# Design review: a nanobody against an HTH cro/C1-type protein

The starting design was a 113-residue nanobody set against helices and adjoining loops of an actinomycete HTH cro/C1-type domain-containing protein. All structures and binding effects here were computed, not measured. Numbering is sequential along each chain, not an antibody scheme.

Target: MDTTDQYTQEEIPLSPKGIGTWVRKRRQTLSITQQELATSTNVSRQAIARLEKGSPDVRLSTALDAIQALRGQGNGA

Starting nanobody: DVQLQASGGGSVQAGGSLRLSCVASQNSSSPSHTGWYRQVPGSQRERVALISDRFTFPAGSVEGRFTISRDNAKNSIYLQMNNLKPEDSAVYYCRAEFGRLYWGQGTQVTVSS

A model of the two together, with the target as the first chain:
Amino acid sequence: MDTTDQYTQEEIPLSPKGIGTWVRKRRQTLSITQQELATSTNVSRQAIARLEKGSPDVRLSTALDAIQALRGQGNGA
Amino acid sequence: DVQLQASGGGSVQAGGSLRLSCVASQNSSSPSHTGWYRQVPGSQRERVALISDRFTFPAGSVEGRFTISRDNAKNSIYLQMNNLKPEDSAVYYCRAEFGRLYWGQGTQVTVSS
Repeated sequence: MDTTDQYTQEEIPLSPKGIGTWVRKRRQTLSITQQELATSTNVSRQAIARLEKGSPDVRLSTALDAIQALRGQGNGA
Repeated sequence: DVQLQASGGGSVQAGGSLRLSCVASQNSSSPSHTGWYRQVPGSQRERVALISDRFTFPAGSVEGRFTISRDNAKNSIYLQMNNLKPEDSAVYYCRAEFGRLYWGQGTQVTVSS
């Protein structure tokens, strides 16, 4: 049994590059484009691109909204 | 295991409407993401619309025509499809993520001109 069952959404690294990599991988797993994520979270596509590259000057609200949109509420705890 | 039951497909003329439903058979929690994908023979499945919390992700080709919604009390999601076009003809699959990905059986949508 392989542990590559695609992706666990419970582990988000707490660094700009870690968050950016997680966002990109999760978005691709869901087949969501950068533009679609930007539209859903009400930011520009360029803001999503900067977030995914791990830019340290991305607004916290942008990062948190993207994470919430892509992580979801799977364990309603 | 979770089983997803999709329904609501059928044949309509272009410009018509259909509403797809997908019911999860059992779960003790809400899914993280749920939504609809579609596939025509010879192509990969493509995302039609996903919903997560307060966020929705309609594909550009269906934006403004299709609306995804969720009723957590009934463990159901819906896809309201308006102004249907022949290119919307496909098998539609619901998908849900409850820790793992689950797919429903397909339901055929056929739009004639």

In CDR1, His33 lay against target Leu30, Leu70 and Arg71. In CDR2, Leu50, Phe55 and Phe57 covered a largely nonpolar surface including target Leu30, Ile32, Leu37 and Ala69. Framework Arg47, CDR2 Arg54 and CDR3 Glu97 formed salt bridges with target Glu36, Asp65 and Arg26, respectively. Each round mutated the incumbent, the best design so far.

## Round 1: p.Ser32Arg/p.Leu50Ile/p.Arg54Leu/p.Ala59Val

With these mutations, the nanobody was predicted to bind less strongly. No reliable pose emerged. Binder Ser32's contact with target Gly72 and binder Arg54's salt bridge were both at stake, but no single cause could be identified.

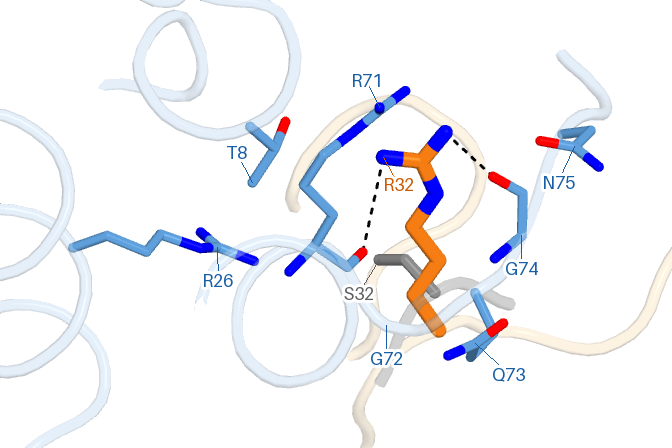
The p.Ser32Arg site near target Gly72, with the old side chain gray, the new one orange and target residues blue. Dashes in these pictures mark polar contacts in a single prediction; the discussion ignores those that don't recur across predictions.

## Round 2: p.Leu101Phe

This variant, modelled with the target, appeared a stronger binder and became the incumbent. In CDR3, Leu101 had made no lasting contact, whereas Phe101 rested on target Thr29 and Leu30. The broad ring probably covered this helical surface well enough to outweigh backbone hydrogen bonds lost by binder His33 and Tyr37.

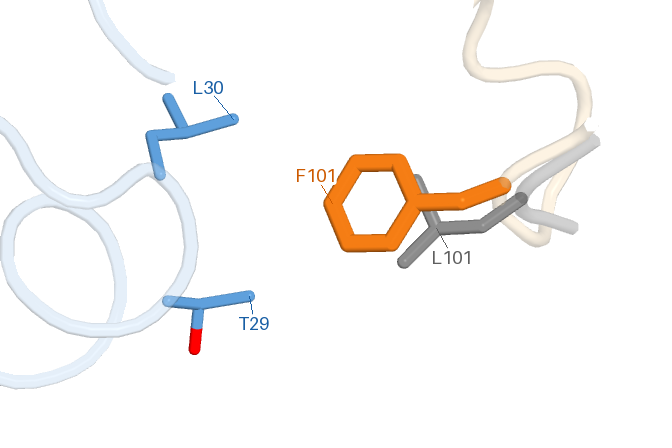
p.Leu101Phe beside target Thr29 and Leu30.

## Round 3: p.Phe55Ile

Under p.Phe55Ile, predicted binding was worse. The ring had spanned target Thr41, Asp65, Gln68 and Ala69, but the smaller isoleucine reached only Ala69. Binder Asp53 also lost its hydrogen bond to target Gln68, and Arg54 its salt bridge, suggesting that the ring had supported its neighbours.

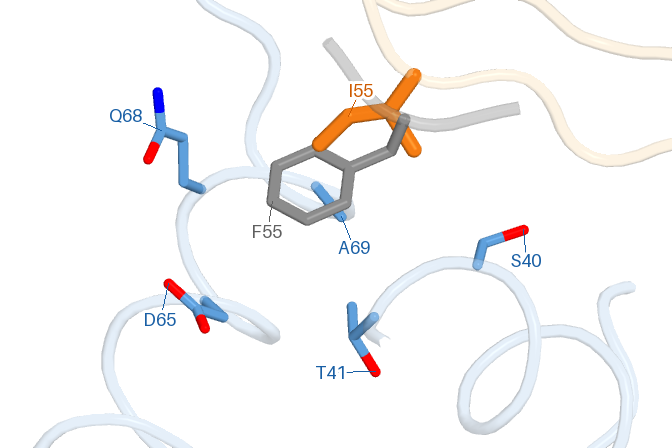
p.Phe55Ile with target Thr41, Asp65, Gln68 and Ala69.

## Round 4: p.Phe57Leu

This mutation was a predicted upgrade and was carried forward. Leucine kept the contact with target Ile32 and exchanged Leu37 and Ser40 for Glu36. Binder Tyr37 and Arg47 settled against target Ser31, and binder Arg54 against target Ala69. Several hydrogen bonds disappeared, so closer packing around the smaller side chain may explain the gain.

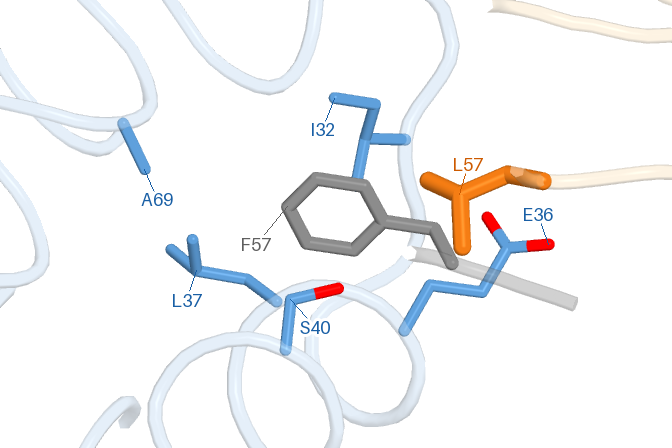
p.Phe57Leu among target Ile32, Glu36, Leu37 and Ser40.

## Round 5: p.Ser32Gly

Carrying p.Ser32Gly, the nanobody was expected to bind less readily. Serine had rested on target Gly72, while glycine only grazed Gln73, and the pose moved. Losing the side chain and adding backbone flexibility may have loosened CDR1.

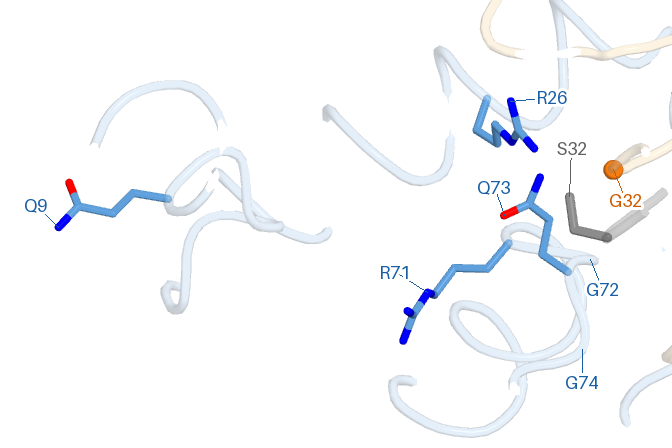
p.Ser32Gly near target Gly72 and Gln73.

## Round 6: p.Ser29Asn/p.Leu50Val/p.Leu57Phe/p.Pro58Phe

With this set, binding was predicted to be much poorer. The shorter Val50 lost target Ile32, Phe57 resumed its earlier contacts, and the nanobody shifted. Binder Asn29 gained contact with target Asn75, while Phe58 remained peripheral. Undoing round 4 plausibly contributed, though the effects were inseparable.

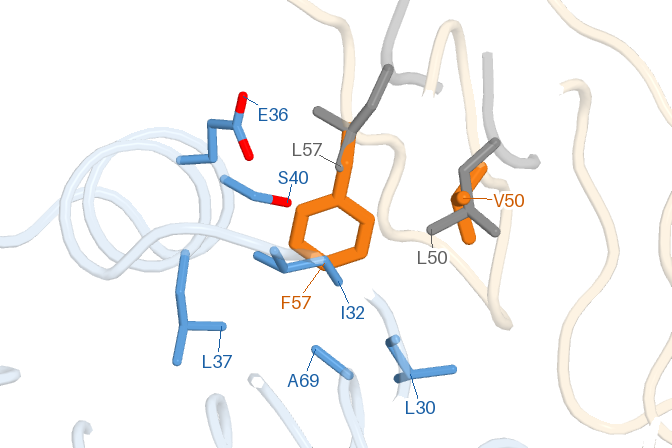
p.Leu57Phe and p.Leu50Val around target Ile32, Leu37 and Ser40.

## Round 7: p.Phe101Ser

Given this mutation, the nanobody was predicted to bind far less strongly. Small, polar serine left target Thr29 and Leu30, merely brushing Thr4 and Asp5 in a displaced pose. Together with round 2, this suggested that the patch needed a large nonpolar cover.

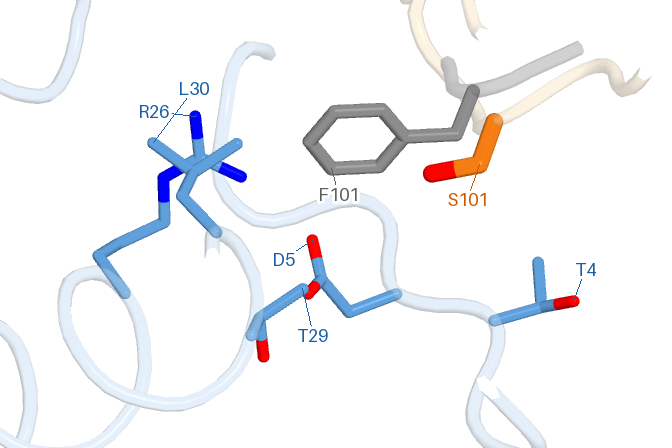
p.Phe101Ser with target Thr4, Asp5, Thr29 and Leu30.

## Round 8: p.Ser30Ala/p.Leu50Val/p.Glu97Ser/p.Gly99Phe

The modelled variant appeared a much weaker binder. Ala30 lost serine's hydrogen bond to the target Asn75 backbone, Val50 lost target Ile32, and Ser97 lost the salt bridge to target Arg26, which Phe99 only skimmed. Any of these losses could have mattered.

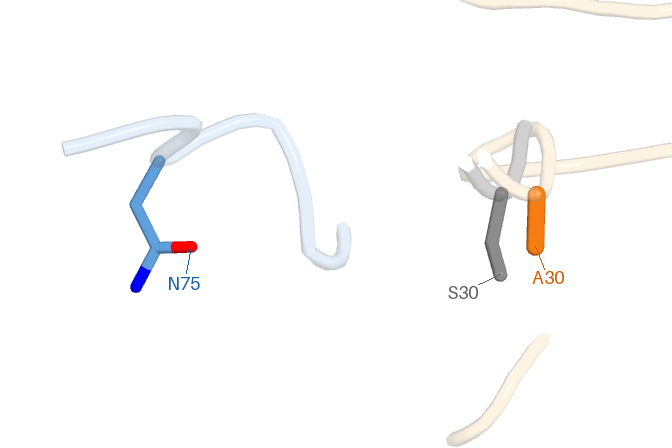
p.Ser30Ala beside target Asn75.

## Round 9: p.Arg54Gln

Under this mutation, computed binding was worse. Glutamine kept arginine's contact with target Ala69 and added Gln68, so the local contacts did not explain the decline. Arginine's charge or length may have mattered.

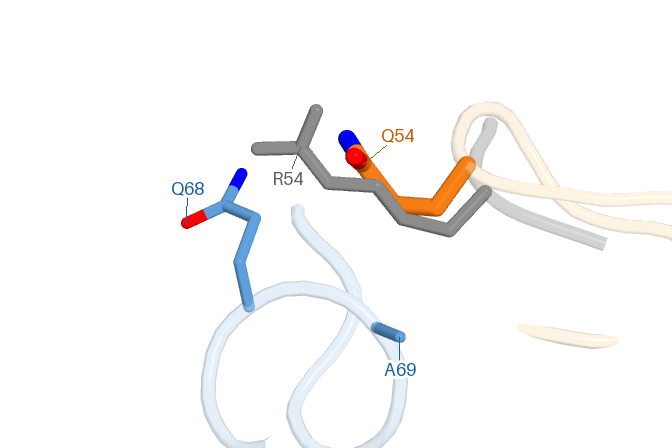
p.Arg54Gln beside target Gln68 and Ala69.

## Round 10: p.Glu97Ile

This change amounted to a predicted downgrade. Isoleucine reached target Leu30 but surrendered the salt bridge to target Arg26. Extra nonpolar contact apparently could not replace that charge pairing.

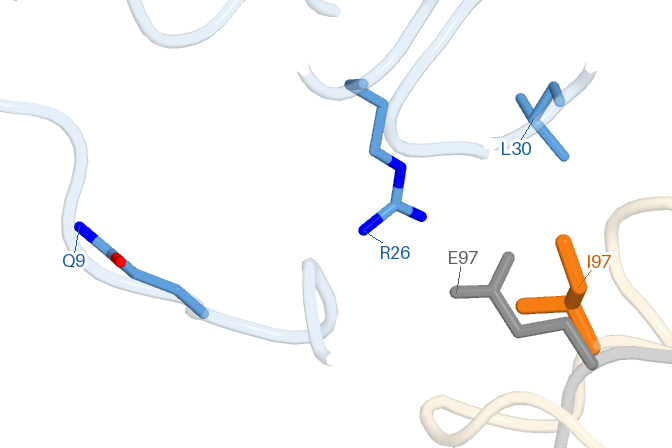
p.Glu97Ile with target Arg26 and Leu30.

## Round 11: p.Ser32Asp/p.Asp53Asn/p.Arg54Ser/p.Arg95Asn

So mutated, the nanobody was expected to bind less readily. Binder Asp32 gained a hydrogen bond to target Gln9, Asn53 met target Gln73, and the Ser54 backbone bonded to target Ser40. However, Asn95 lost arginine's hydrogen bond to the target Thr29 backbone. Removing the two long, charged arginines may have outweighed the gains.

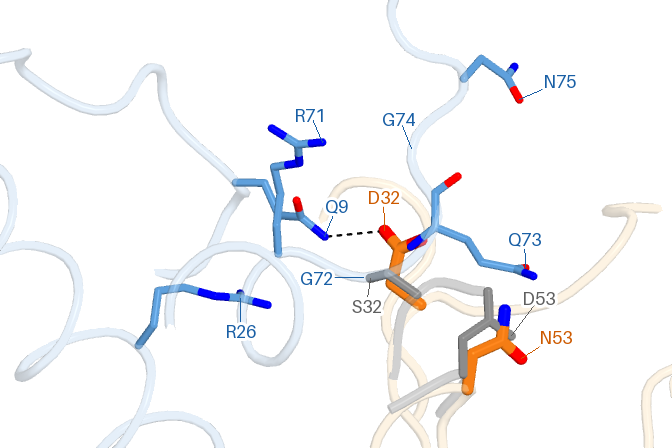
p.Ser32Asp and p.Asp53Asn near target Gln9, Gly72 and Gln73.

## Round 12: p.Ser29Leu

With p.Ser29Leu, predicted binding was comparable, and the incumbent stayed. This CDR1 serine had scarcely reached target Asn75, and leucine found no stable partner. Binder Phe55 lost target Leu37 without evident cost.

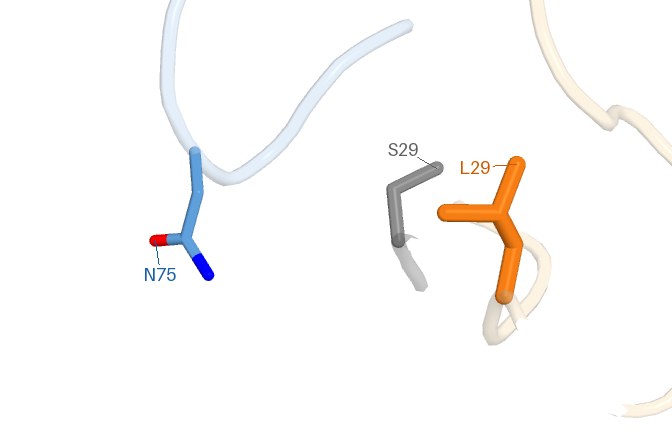
p.Ser29Leu near target Asn75.

## Round 13: p.Ser29Gly

Given glycine here, the nanobody was predicted to bind about as strongly. The faint contact with target Asn75 again vanished. Tolerance of both larger and smaller residues suggested that this position contributed little.

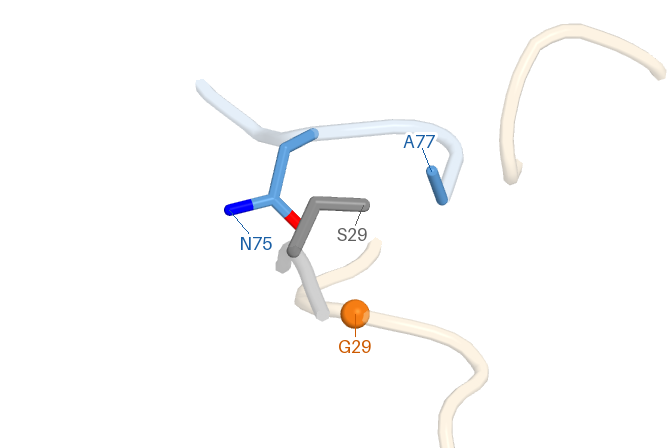
p.Ser29Gly near target Asn75 and Ala77.

## Round 14: p.Ser28Ala

The modelled variant seemed no different as a binder and was not kept. Neither residue engaged the target consistently, so the CDR1 hydroxyl appeared dispensable.

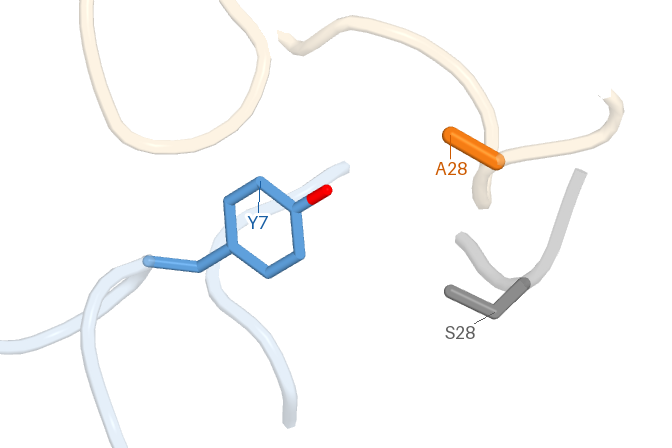
p.Ser28Ala with target Tyr7.

## Round 15: p.Arg54Gly

Under p.Arg54Gly, predicted binding was far worse. Contact with target Ala69 disappeared, the pose changed, and neighbouring Phe55 left target Ile32 and Leu37. Glycine fared worse than glutamine had, suggesting that a substantial side chain here helped seat CDR2.

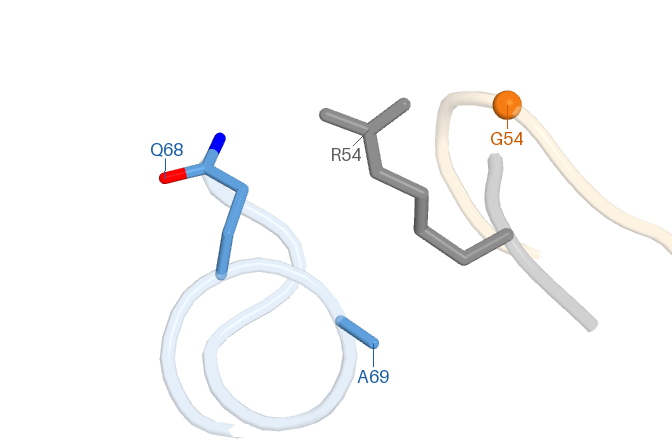
p.Arg54Gly beside target Gln68 and Ala69.

## Round 16: p.Ser32Thr/p.Leu50Ile/p.Leu57Gly/p.Arg100Gln

This combination was a large predicted downgrade. Thr32 added a hydrogen bond to target Gln9, Ile50 added target Leu30, and Gln100 stayed marginal. Gly57 abandoned target Ile32 and Glu36, making that lost packing a plausible but unisolated cause.

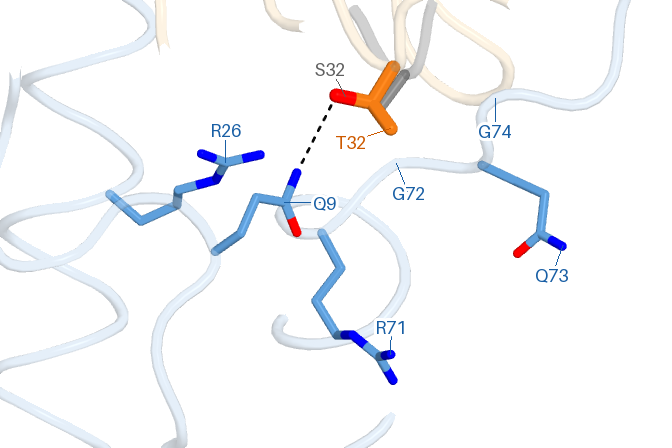
p.Ser32Thr with target Gln9 and Gly72.

## Round 17: p.Ser28Val/p.Pro31Met/p.His33Phe/p.Phe55Ile

With these mutations, the nanobody was expected to bind more readily, and it became the incumbent. Phe33 gave up histidine's hydrogen bond to the target Ala69 backbone, kept Leu30 and Leu70, and added Gly72, which binder Ser52 also reached. Val28 and Met31 made little or no contact, and Ile55 retained only target Ala69.

A nonpolar ring plausibly suited the two target leucines, but no mutation could be credited individually. Since p.Phe55Ile alone had lowered predicted binding in round 3, it was either offset here or suited to its new surroundings.

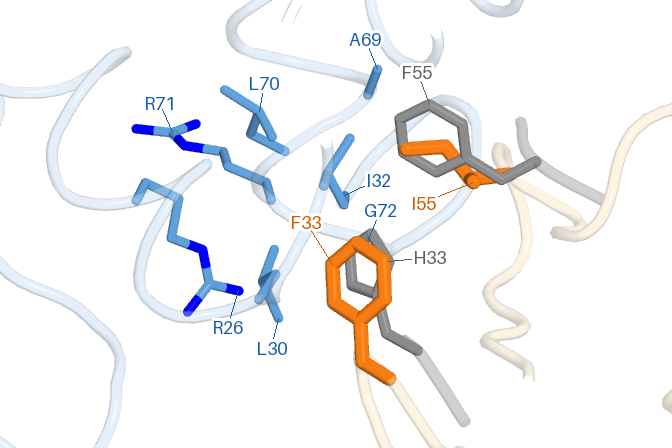
p.His33Phe and p.Phe55Ile among target Leu30, Ala69, Leu70 and Gly72.

## Round 18: p.Ser52Arg/p.Arg54Ser/p.Gly99Phe/p.Phe101Arg

With this set, binding was predicted to be much poorer. No dependable pose was found. The mutations removed Phe101 from target Thr29 and Leu30, shortened the residue hydrogen-bonded to target Gln68, and added bulk near target Gly72. Each was a possible cause.

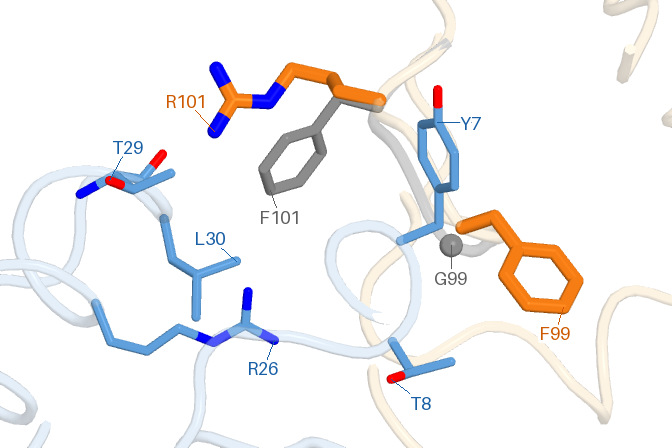
p.Phe101Arg and p.Gly99Phe, laid onto the incumbent's pose, with target Tyr7, Thr8, Thr29 and Leu30.

## Round 19: p.Phe98Leu

Given this mutation, the nanobody was predicted to bind about as strongly, so the incumbent stood. Neither CDR3 side chain made sustained contact with the target.

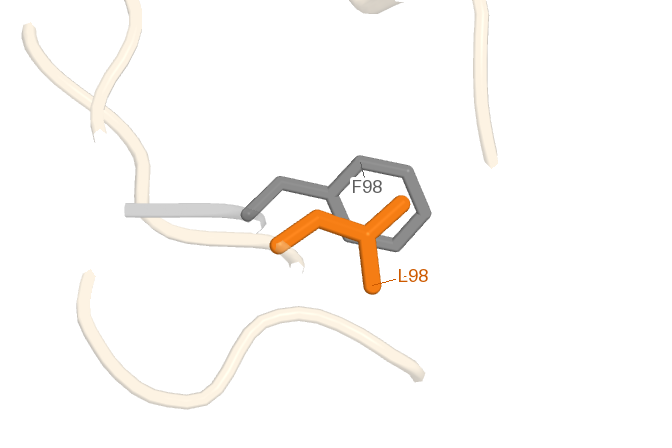
p.Phe98Leu, with no target residue close enough to draw.

## The final design

The best design came from round 17 and carried p.Ser28Val/p.Pro31Met/p.His33Phe/p.Phe55Ile/p.Phe57Leu/p.Leu101Phe. It was predicted to bind far better than the start, with a confidently modelled interface.

Final nanobody: DVQLQASGGGSVQAGGSLRLSCVASQNVSSMSFTGWYRQVPGSQRERVALISDRITLPAGSVEGRFTISRDNAKNSIYLQMNNLKPEDSAVYYCRAEFGRFYWGQGTQVTVSS

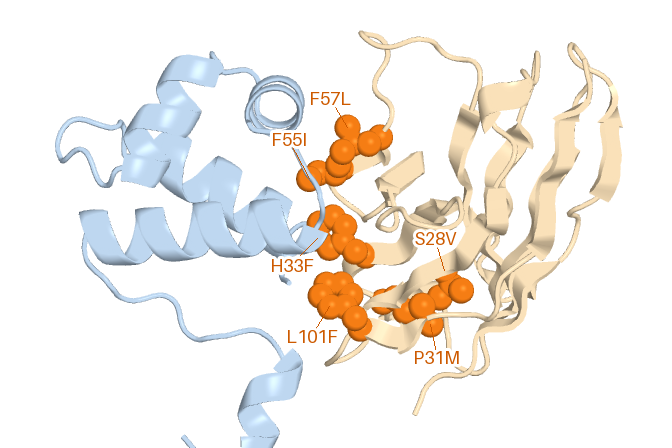
The final complex, with the target pale blue, the binder pale orange and side chains that differ from the start as orange spheres.

## What this target wants

The predictions favored nonpolar cover over target Thr29, Leu30, Ile32 and Leu70. Phenylalanine at binder position 101 and leucine at 57 had support from single mutations. Phe33 was supported only in combination, and Leu50, on target Ile32, was never changed alone.

Around that core, they favored binder Glu97 opposite target Arg26, a long Arg54 at target Gln68 and Ala69, and Ser32 against target Gly72. Binder Arg47 and Arg95 also supplied polar contacts, to target Glu36 and the Thr29 backbone, though neither was tested singly. Binder position 55 appeared to depend on context, while 28, 29 and 98 tolerated the substitutions tried.

The predictions disfavored glycine at binder positions 32 and 54, a small polar residue at 101, and trading the charge at 97 for hydrophobic contact. Added hydrogen bonds did not rescue variants that gave up established contacts elsewhere.